# Nanobody mutations against an ABM domain-containing protein

The target is an ABM domain-containing protein from Paenibacillus.

Target sequence: MFVKMYIYHVNLTRIAEYEKIMERADKLYKRYVNYELFYMESEEDPGKFIEVQTYASEELYEIGHKLINKDPEFMDLYQSFEAVLAPHNKEIHEETLRDH

Starting nanobody, numbered sequentially along the chain: QVQLVESGGGLVQAGGSLRLSCAASGRTDGLDIMGWFRQAPGKEREIVGAIEWDDGITYYADSVRGRVTISRDYAQNTVYLQMNSLKPEDTAVYYCAAIVTEYDDDGGDPEAVLYWGQGTQVTVSS

Computed backbone of the complex, before any changes:
């Protein structure tokens, strides 16, 4: 199993918009790769999210994302995602995780 | 290496409660995040929730939010999943997961490594 994990902060007034962006992202990704998407808001820190993407292999991730990056919708989607991040904390913590 | 051992699974009636435990052992000094996944028969493994190890910040999947609580015993390297108001759809194998930051002997960049437990069965009957 190959896992991508992200932690970031969403603008509290735009969480509904963030959820729609995640739905759009899931639809786009599933055109090109078989994966699962999970995202969860922190109980203690409103607007803080952990996002987890699981893939059967790193190769499937790499092949799928080469195609996703060429889709014209991807750039629009990425810009929309950046726009809903918290205005004072736009940092995205990213980890690439492989099973041991 | 890190080893994860789950316990506390079993058979419970709908509306009941269970508390799962997962003890991490071995090289746990880089323990960063612990969490719980579950896999029902014929379904993909799905996240239940997670806890950031140092500051105790928790996250819950919408399907279980309000019914589960994740906590930890920092000194014992143990995470807990308290499940309440259990439903038949909560029937699954529950897996503990841990993300551990590990360093190379030669001082290379740290690497995050994912470890899985063997799973514990939870069965919720009507």
């Amino acid at each position: 199993m190959f896992v991508k994990m992200y932690i970031y902060h969403v603008n509290l007034t735009r969480i509904a918009e963030y959820e729609k962006i995640m739905e759009r992202a899931d639809k786009l990704y599933k055109r090109y790769v078989n994966y699962e998407l999970f995202y969860m808001e922190s109980e203690e820190d409103p607007g803080k999210f952990i996002e987890v993407q699981t893939y059967a292999s790193e190769e499937l991730y790499e092949i799928g994302h080469k195609l996703i990056n060429k889709d014209p919708e991807f750039m629009d989607l990425y810009q929309s995602f950046e726009a809903v991040l918290a205005p004072h904390n736009k940092e995205i913590h990213e980890e690439t995780l492989r099973d041991h | 290496q890190v080893q994860l051992v789950e316990s506390g699974g079993g058979l419970v009636q709908a509306g009941g409660s269970l508390r799962l435990s997962c003890a991490a052992s071995g090289r746990t000094d880089g323990l960063d995040i612990m969490g719980w996944f579950r896999q029902a028969p014929g379904k993909e493994r799905e996240i239940v929730g997670a806890i950031e190890w140092d500051d105790g910040i928790t996250y819950y999947a919408d399907s279980v939010r309000g019914r589960v609580t994740i906590s930890r015993d920092y000194a014992q390297n143990t995470v807990y999943l308290q499940m309440n108001s259990l439903k038949p759809e909560d029937t699954a194998v529950y897996y503990c997961a841990a993300i551990v930051t590990e360093y190379d002997d030669d001082g290379g960049d740290p690497e995050a490594v994912l470890y899985w437990g063997q799973g514990t069965q939870v069965t919720v009957s009507s």

Every structure and outcome here is a computed prediction, and none comes from an experiment.

## 1. A112R

Binder A112, in CDR3, only grazes target E95, T96 and L97. The prediction is essentially unchanged, and the starting design remains the reference. R112 forms a salt bridge with target E95, but the contacts do not explain why this brings no benefit.

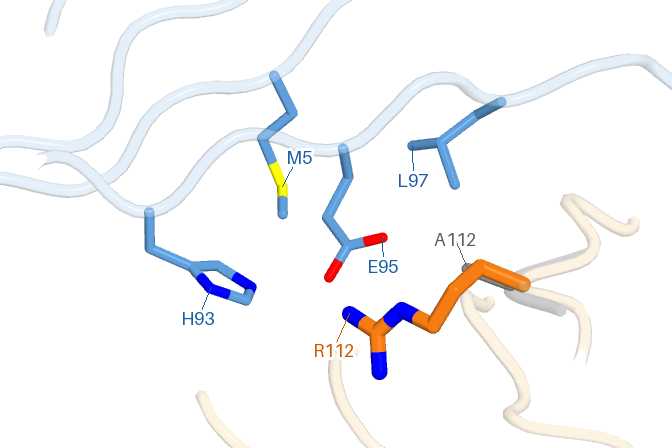
A112R near target E95 and L97, with the old side chain gray, the new one orange and target residues blue. Dashes in these pictures mark polar contacts in a single prediction; some don't hold up in repeat predictions, and the text doesn't count them.

## 2. Y59R+V113A

Binder Y59, in CDR2, lies against target M40, S42, F49 and I50, while V113, in CDR3, touches target H100. The predicted loss is large, with no reliable binding pose. Either mutation could be responsible.

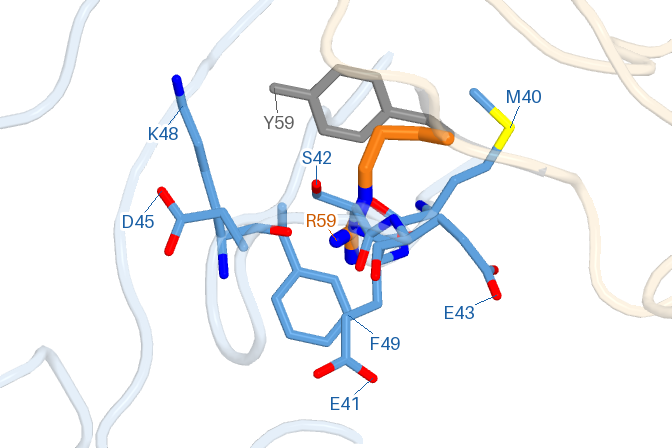
Y59R laid onto the reference pose, near target M40, S42 and F49.

## 3. M34V+P110Y

Neither binder M34, in CDR1, nor P110, in CDR3, touches the target consistently. The modelled interface deteriorates. The new side chains also lack steady contacts, but binder E44 now sits close to the like charge of target E36. An indirect effect on the nanobody's shape or placement is plausible.

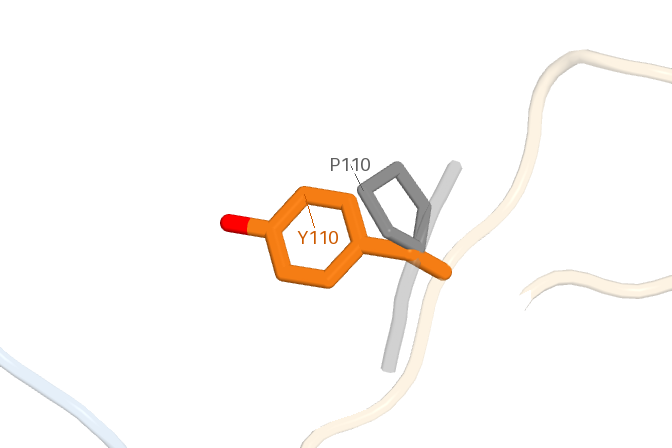
P110Y, with no target residue near enough to draw.

## 4. Y59H+V113Q

This design replaces the binder's tyrosine over target M40 and I50 and its valine beside target H100. The interface deteriorates sharply, and no convincing pose emerges. Histidine's smaller, more polar ring may be a poor substitute, though V113Q could contribute.

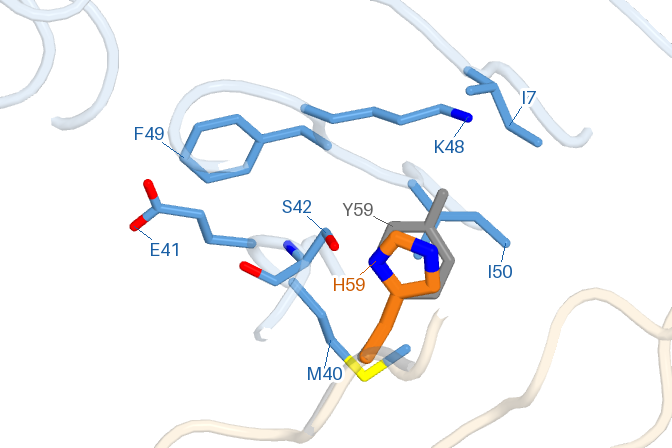
Y59H laid onto the reference pose, near target M40, F49 and I50.

## 5. I99T+A112R

In the binder's CDR3, I99 contacts target M5 and L97, and A112 lightly brushes target E95 to L97. The pair gives a predicted gain and becomes the reference.

T99 keeps only the L97 contact, R112 pairs with target E95, and binder L114 adds a backbone hydrogen bond to target R98. Since A112R alone is neutral, I99T appears to matter, by itself or in combination. The smaller threonine may let CDR3 settle along the target strand.

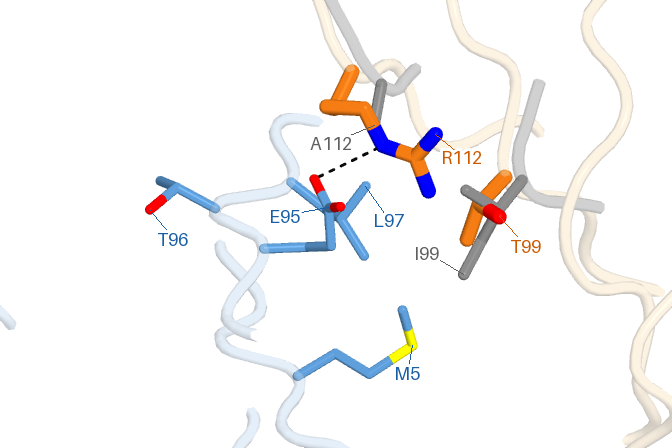
I99T+A112R beside target M5, E95 and L97.

## 6. Y59V+V113H

Binder Y59 covers target M40 to S42, F49 and I50, and binder V113 meets target H100. A large predicted loss follows, leaving the pose undefined. Valine probably cannot span the tyrosine's patch, although its effect is not separated from that of V113H.

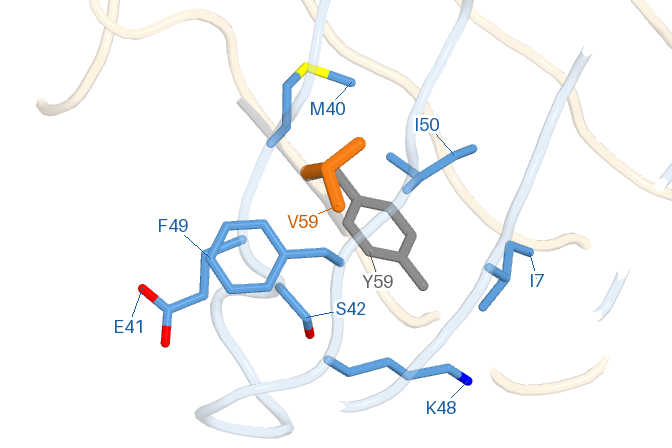
Y59V laid onto the reference pose, near target M40, E41 and I50.

## 7. I57M+L114Q

Binder I57, in CDR2, skims target S42, E44 and K48. L114, in CDR3, touches target V3 and makes backbone hydrogen bonds with target R98 and H100. The modelled interface deteriorates badly, with no dependable placement. A polar residue at 114 might unsettle the backbone pairing, but I57M may share the blame.

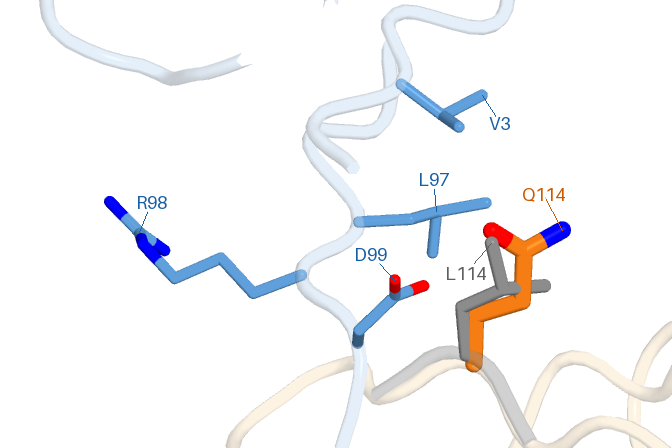
L114Q near target V3, L97 and R98.

## 8. Y59R

Only binder Y59 changes, the ring resting on target M40, I50 and their neighbours. The predicted loss is large, and the pose becomes uncertain. This mutation is therefore damaging without any change at 113. A flexible, charged side chain likely suits this partly hydrophobic surface less than a broad ring does.

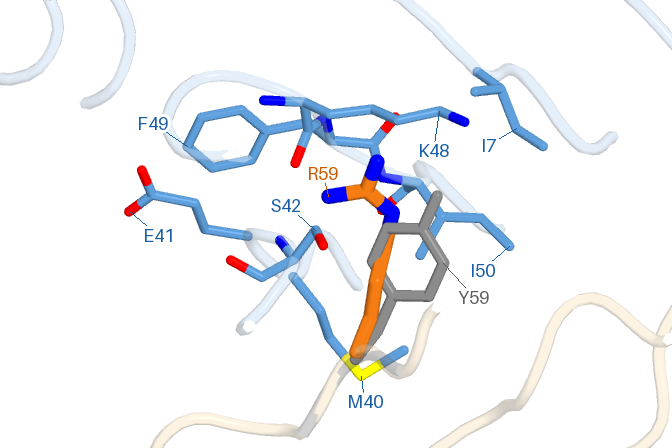
Y59R laid onto the reference pose, near target M40, K48 and I50.

## 9. E52H+R112Y

Binder E52, in CDR2, forms a salt bridge with target K48, as binder R112 does with target E95. The result is a heavy predicted loss with no settled pose. Removing both charge pairs is a plausible cause, but their separate costs are unknown.

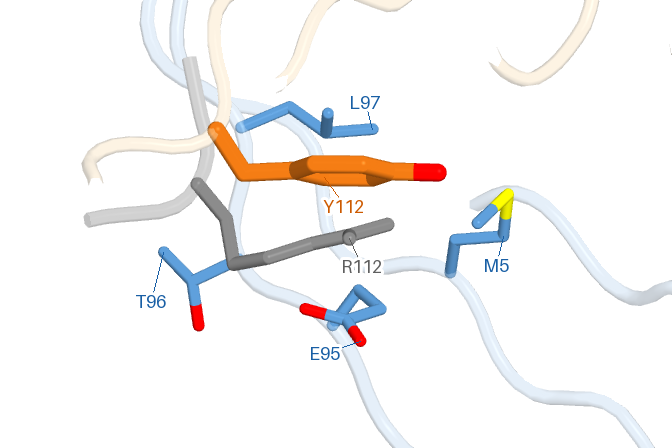
R112Y near target M5, E95 and L97.

## 10. I33R

Binder I33, in CDR1, rests against target M5. The modelled interface improves, making this design the reference.

R33 keeps the M5 contact and joins R112 in pairing with target E95. Arginine probably fits because its hydrocarbon stem covers the methionine while its tip reaches the acid. R112 also gains contact with target L97 and a backbone hydrogen bond to target R98. The gain comes despite lost contacts, including the bridge from binder E52 to target K48.

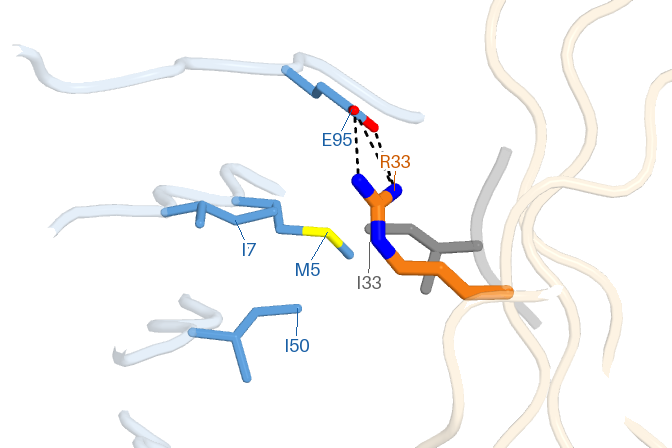
I33R beside target M5 and E95.

## 11. R33I+T58K

Binder R33 contacts target M5 and E95. T58, in CDR2, hydrogen-bonds to target S42, E43 and E44, mostly through its backbone. Together the mutations give a predicted loss.

K58 forms a salt bridge with target E44, but position 33 loses its bridge to E95, and binder R65 releases target E41 and E43. Undoing the favourable I33R may explain the result, so the lysine's own effect is unclear.

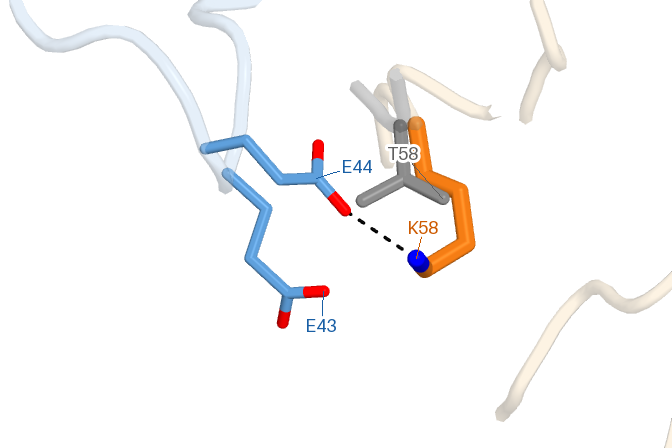
T58K beside target E43 and E44.

## 12. Y59D

In the reference, binder Y59 spans target M40 to S42 and K48 to I50. The interface deteriorates severely, and the nanobody cannot be placed with confidence. As with arginine, the likely problem is trading a broad packing surface for a charge.

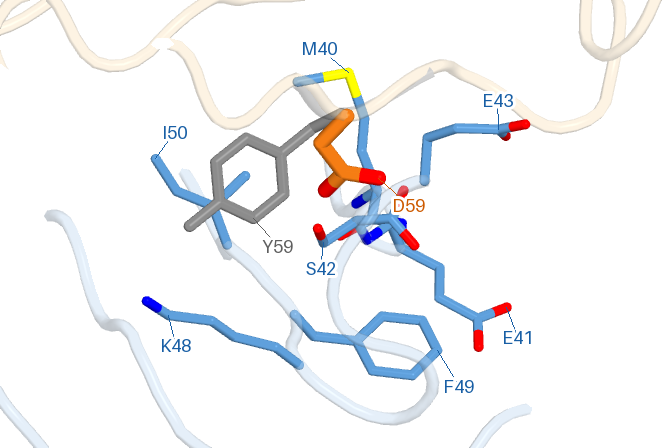
Y59D laid onto the reference pose, near target M40, E41 and I50.

## 13. A50D+L114Q

Binder A50, in CDR2, just reaches target M40, while binder L114 pairs its backbone with target R98 and H100. The design shows a large predicted loss and no clear pose. Burying an acid beside methionine could be costly. L114Q also appears in design 7, but neither design isolates it.

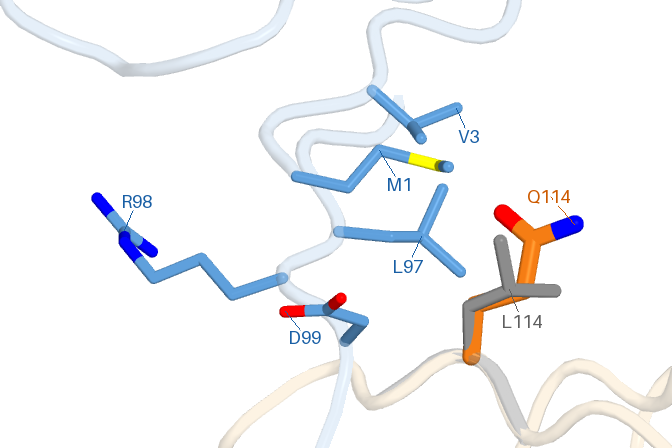
L114Q laid onto the reference pose, near target V3, L97 and R98.

## 14. T58I+R112F

Binder T58 hydrogen-bonds to target S42, E43 and E44, and binder R112 engages target E95, L97 and R98. The modelled interface deteriorates greatly.

I58 keeps backbone bonds to target E43 and E44 but loses the S42 bond and the side-chain bond to E44. F112 retains only the L97 contact. Hydrophobic residues seem ill suited to these acidic sites, though either mutation could dominate.

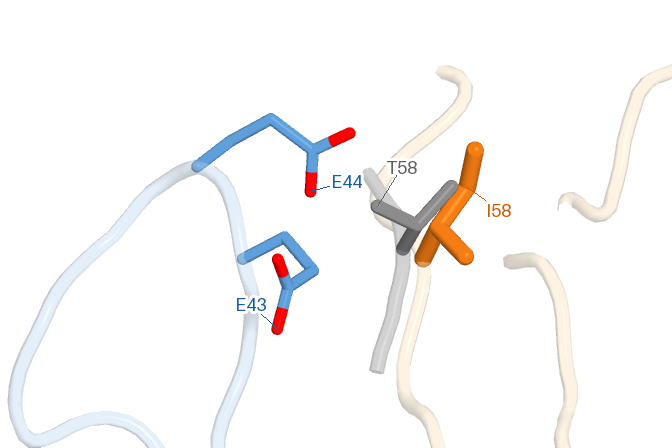
T58I beside target E43 and E44.

## 15. R33Q

Binder R33 lies on target M5 and pairs with target E95. This mutation brings a predicted loss. Q33 still touches M5, but the salt bridge disappears, as does the backbone bond from binder R112 to target R98. Both glutamine and isoleucine reach M5 and trail arginine, which suggests that the charge provides the advantage.

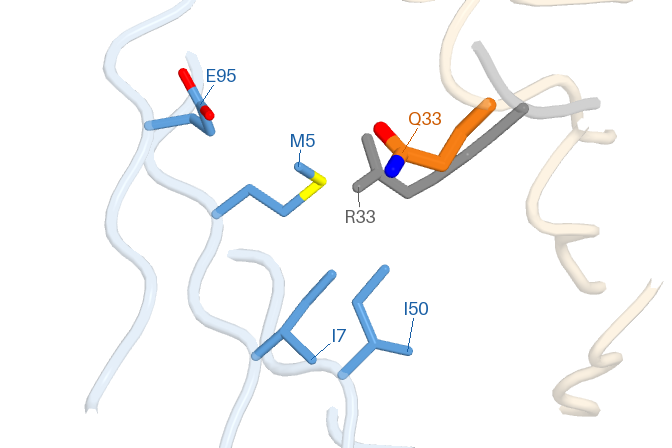
R33Q beside target M5 and E95.

## 16. I57L+R112E

Binder I57 makes only glancing contact with target S42, E44 and K48, whereas R112 holds target E95, L97 and R98. The predicted loss is large, with no trustworthy pose. Repulsion between the new glutamate and target E95 is a likely cause, although the milder I57L cannot be excluded.

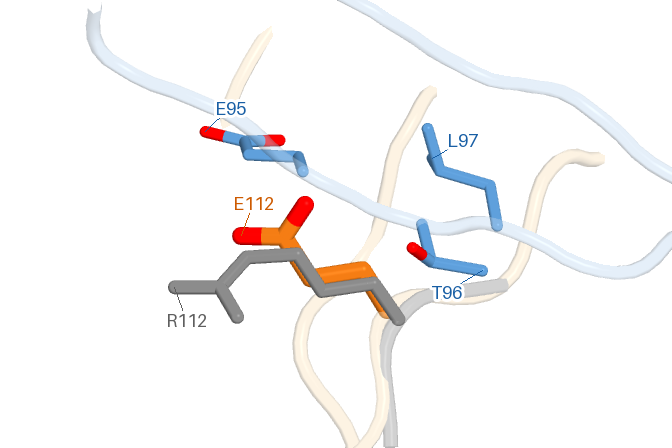
R112E laid onto the reference pose, near target E95, T96 and L97.

## 17. D55S+T58K

In the binder's CDR2, D55 has no lasting target contact, and T58 bonds to target S42, E43 and E44. The modelled interface improves, and both mutations pass into the reference.

S55 likewise has no steady contact. K58 keeps backbone bonds to target E43 and E44 and forms salt bridges with both, while binder E44 gains one with target K30. Unlike design 11, this one retains R33. The lysine plausibly complements the acidic loop, and removing D55 may ease repulsion, but neither effect is isolated.

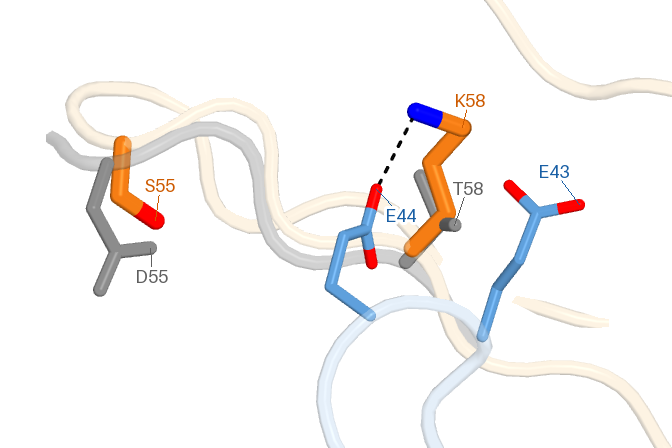
D55S+T58K with target E43 and E44.

## 18. R33V+T99D

Binder R33 contacts target M5 and E95, and binder T99 touches target L97. A large predicted loss results, and the pose is unresolved. Valine cannot form the salt bridge, and aspartate would put a charge against a leucine, so both may contribute.

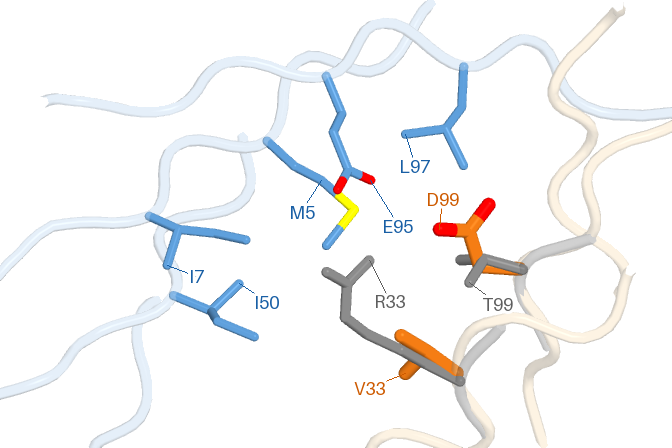
R33V+T99D laid onto the reference pose, near target M5, E95 and L97.

## The final design and what the predictions favor

Design 17 is the best overall, carrying I33R+D55S+T58K+I99T+A112R. It shows a large predicted gain over the start, and its interface is modelled with confidence.

Final sequence: QVQLVESGGGLVQAGGSLRLSCAASGRTDGLDRMGWFRQAPGKEREIVGAIEWDSGIKYYADSVRGRVTISRDYAQNTVYLQMNSLKPEDTAVYYCAATVTEYDDDGGDPERVLYWGQGTQVTVSS

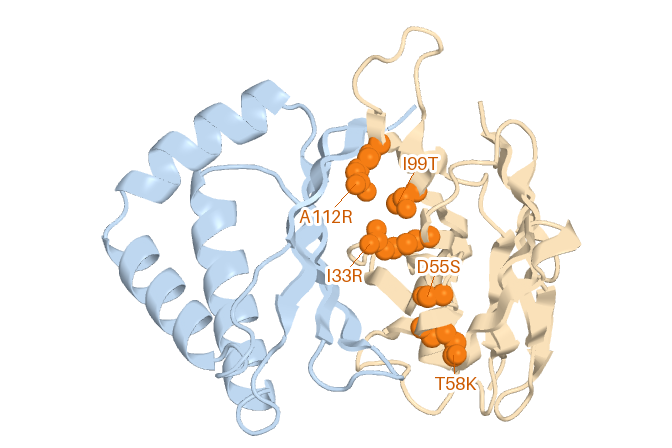
The final complex, with the target pale blue, the binder pale orange and the mutated side chains as orange spheres.

The predictions favor positive charge facing the target's acids: arginines at binder 33 and 112 for target E95 and, alongside S55, lysine at 58 for target E43 and E44. They also favor tyrosine at binder 59, over target M40 and I50, and a small threonine at 99, in the company of R112, against target L97. Backbone hydrogen bonds from binder 58, 60, 112 and 114 appear to anchor the interface, while framework F37, R45 and I47 cover target F38.

The clearest things to avoid are a charged residue at binder 59 and a neutral one at 33. Evidence from paired mutations also argues against histidine or valine at 59, an aromatic or acidic residue at 112, glutamine at 114, and aspartate at 50 or 99, beside the target's hydrophobic side chains.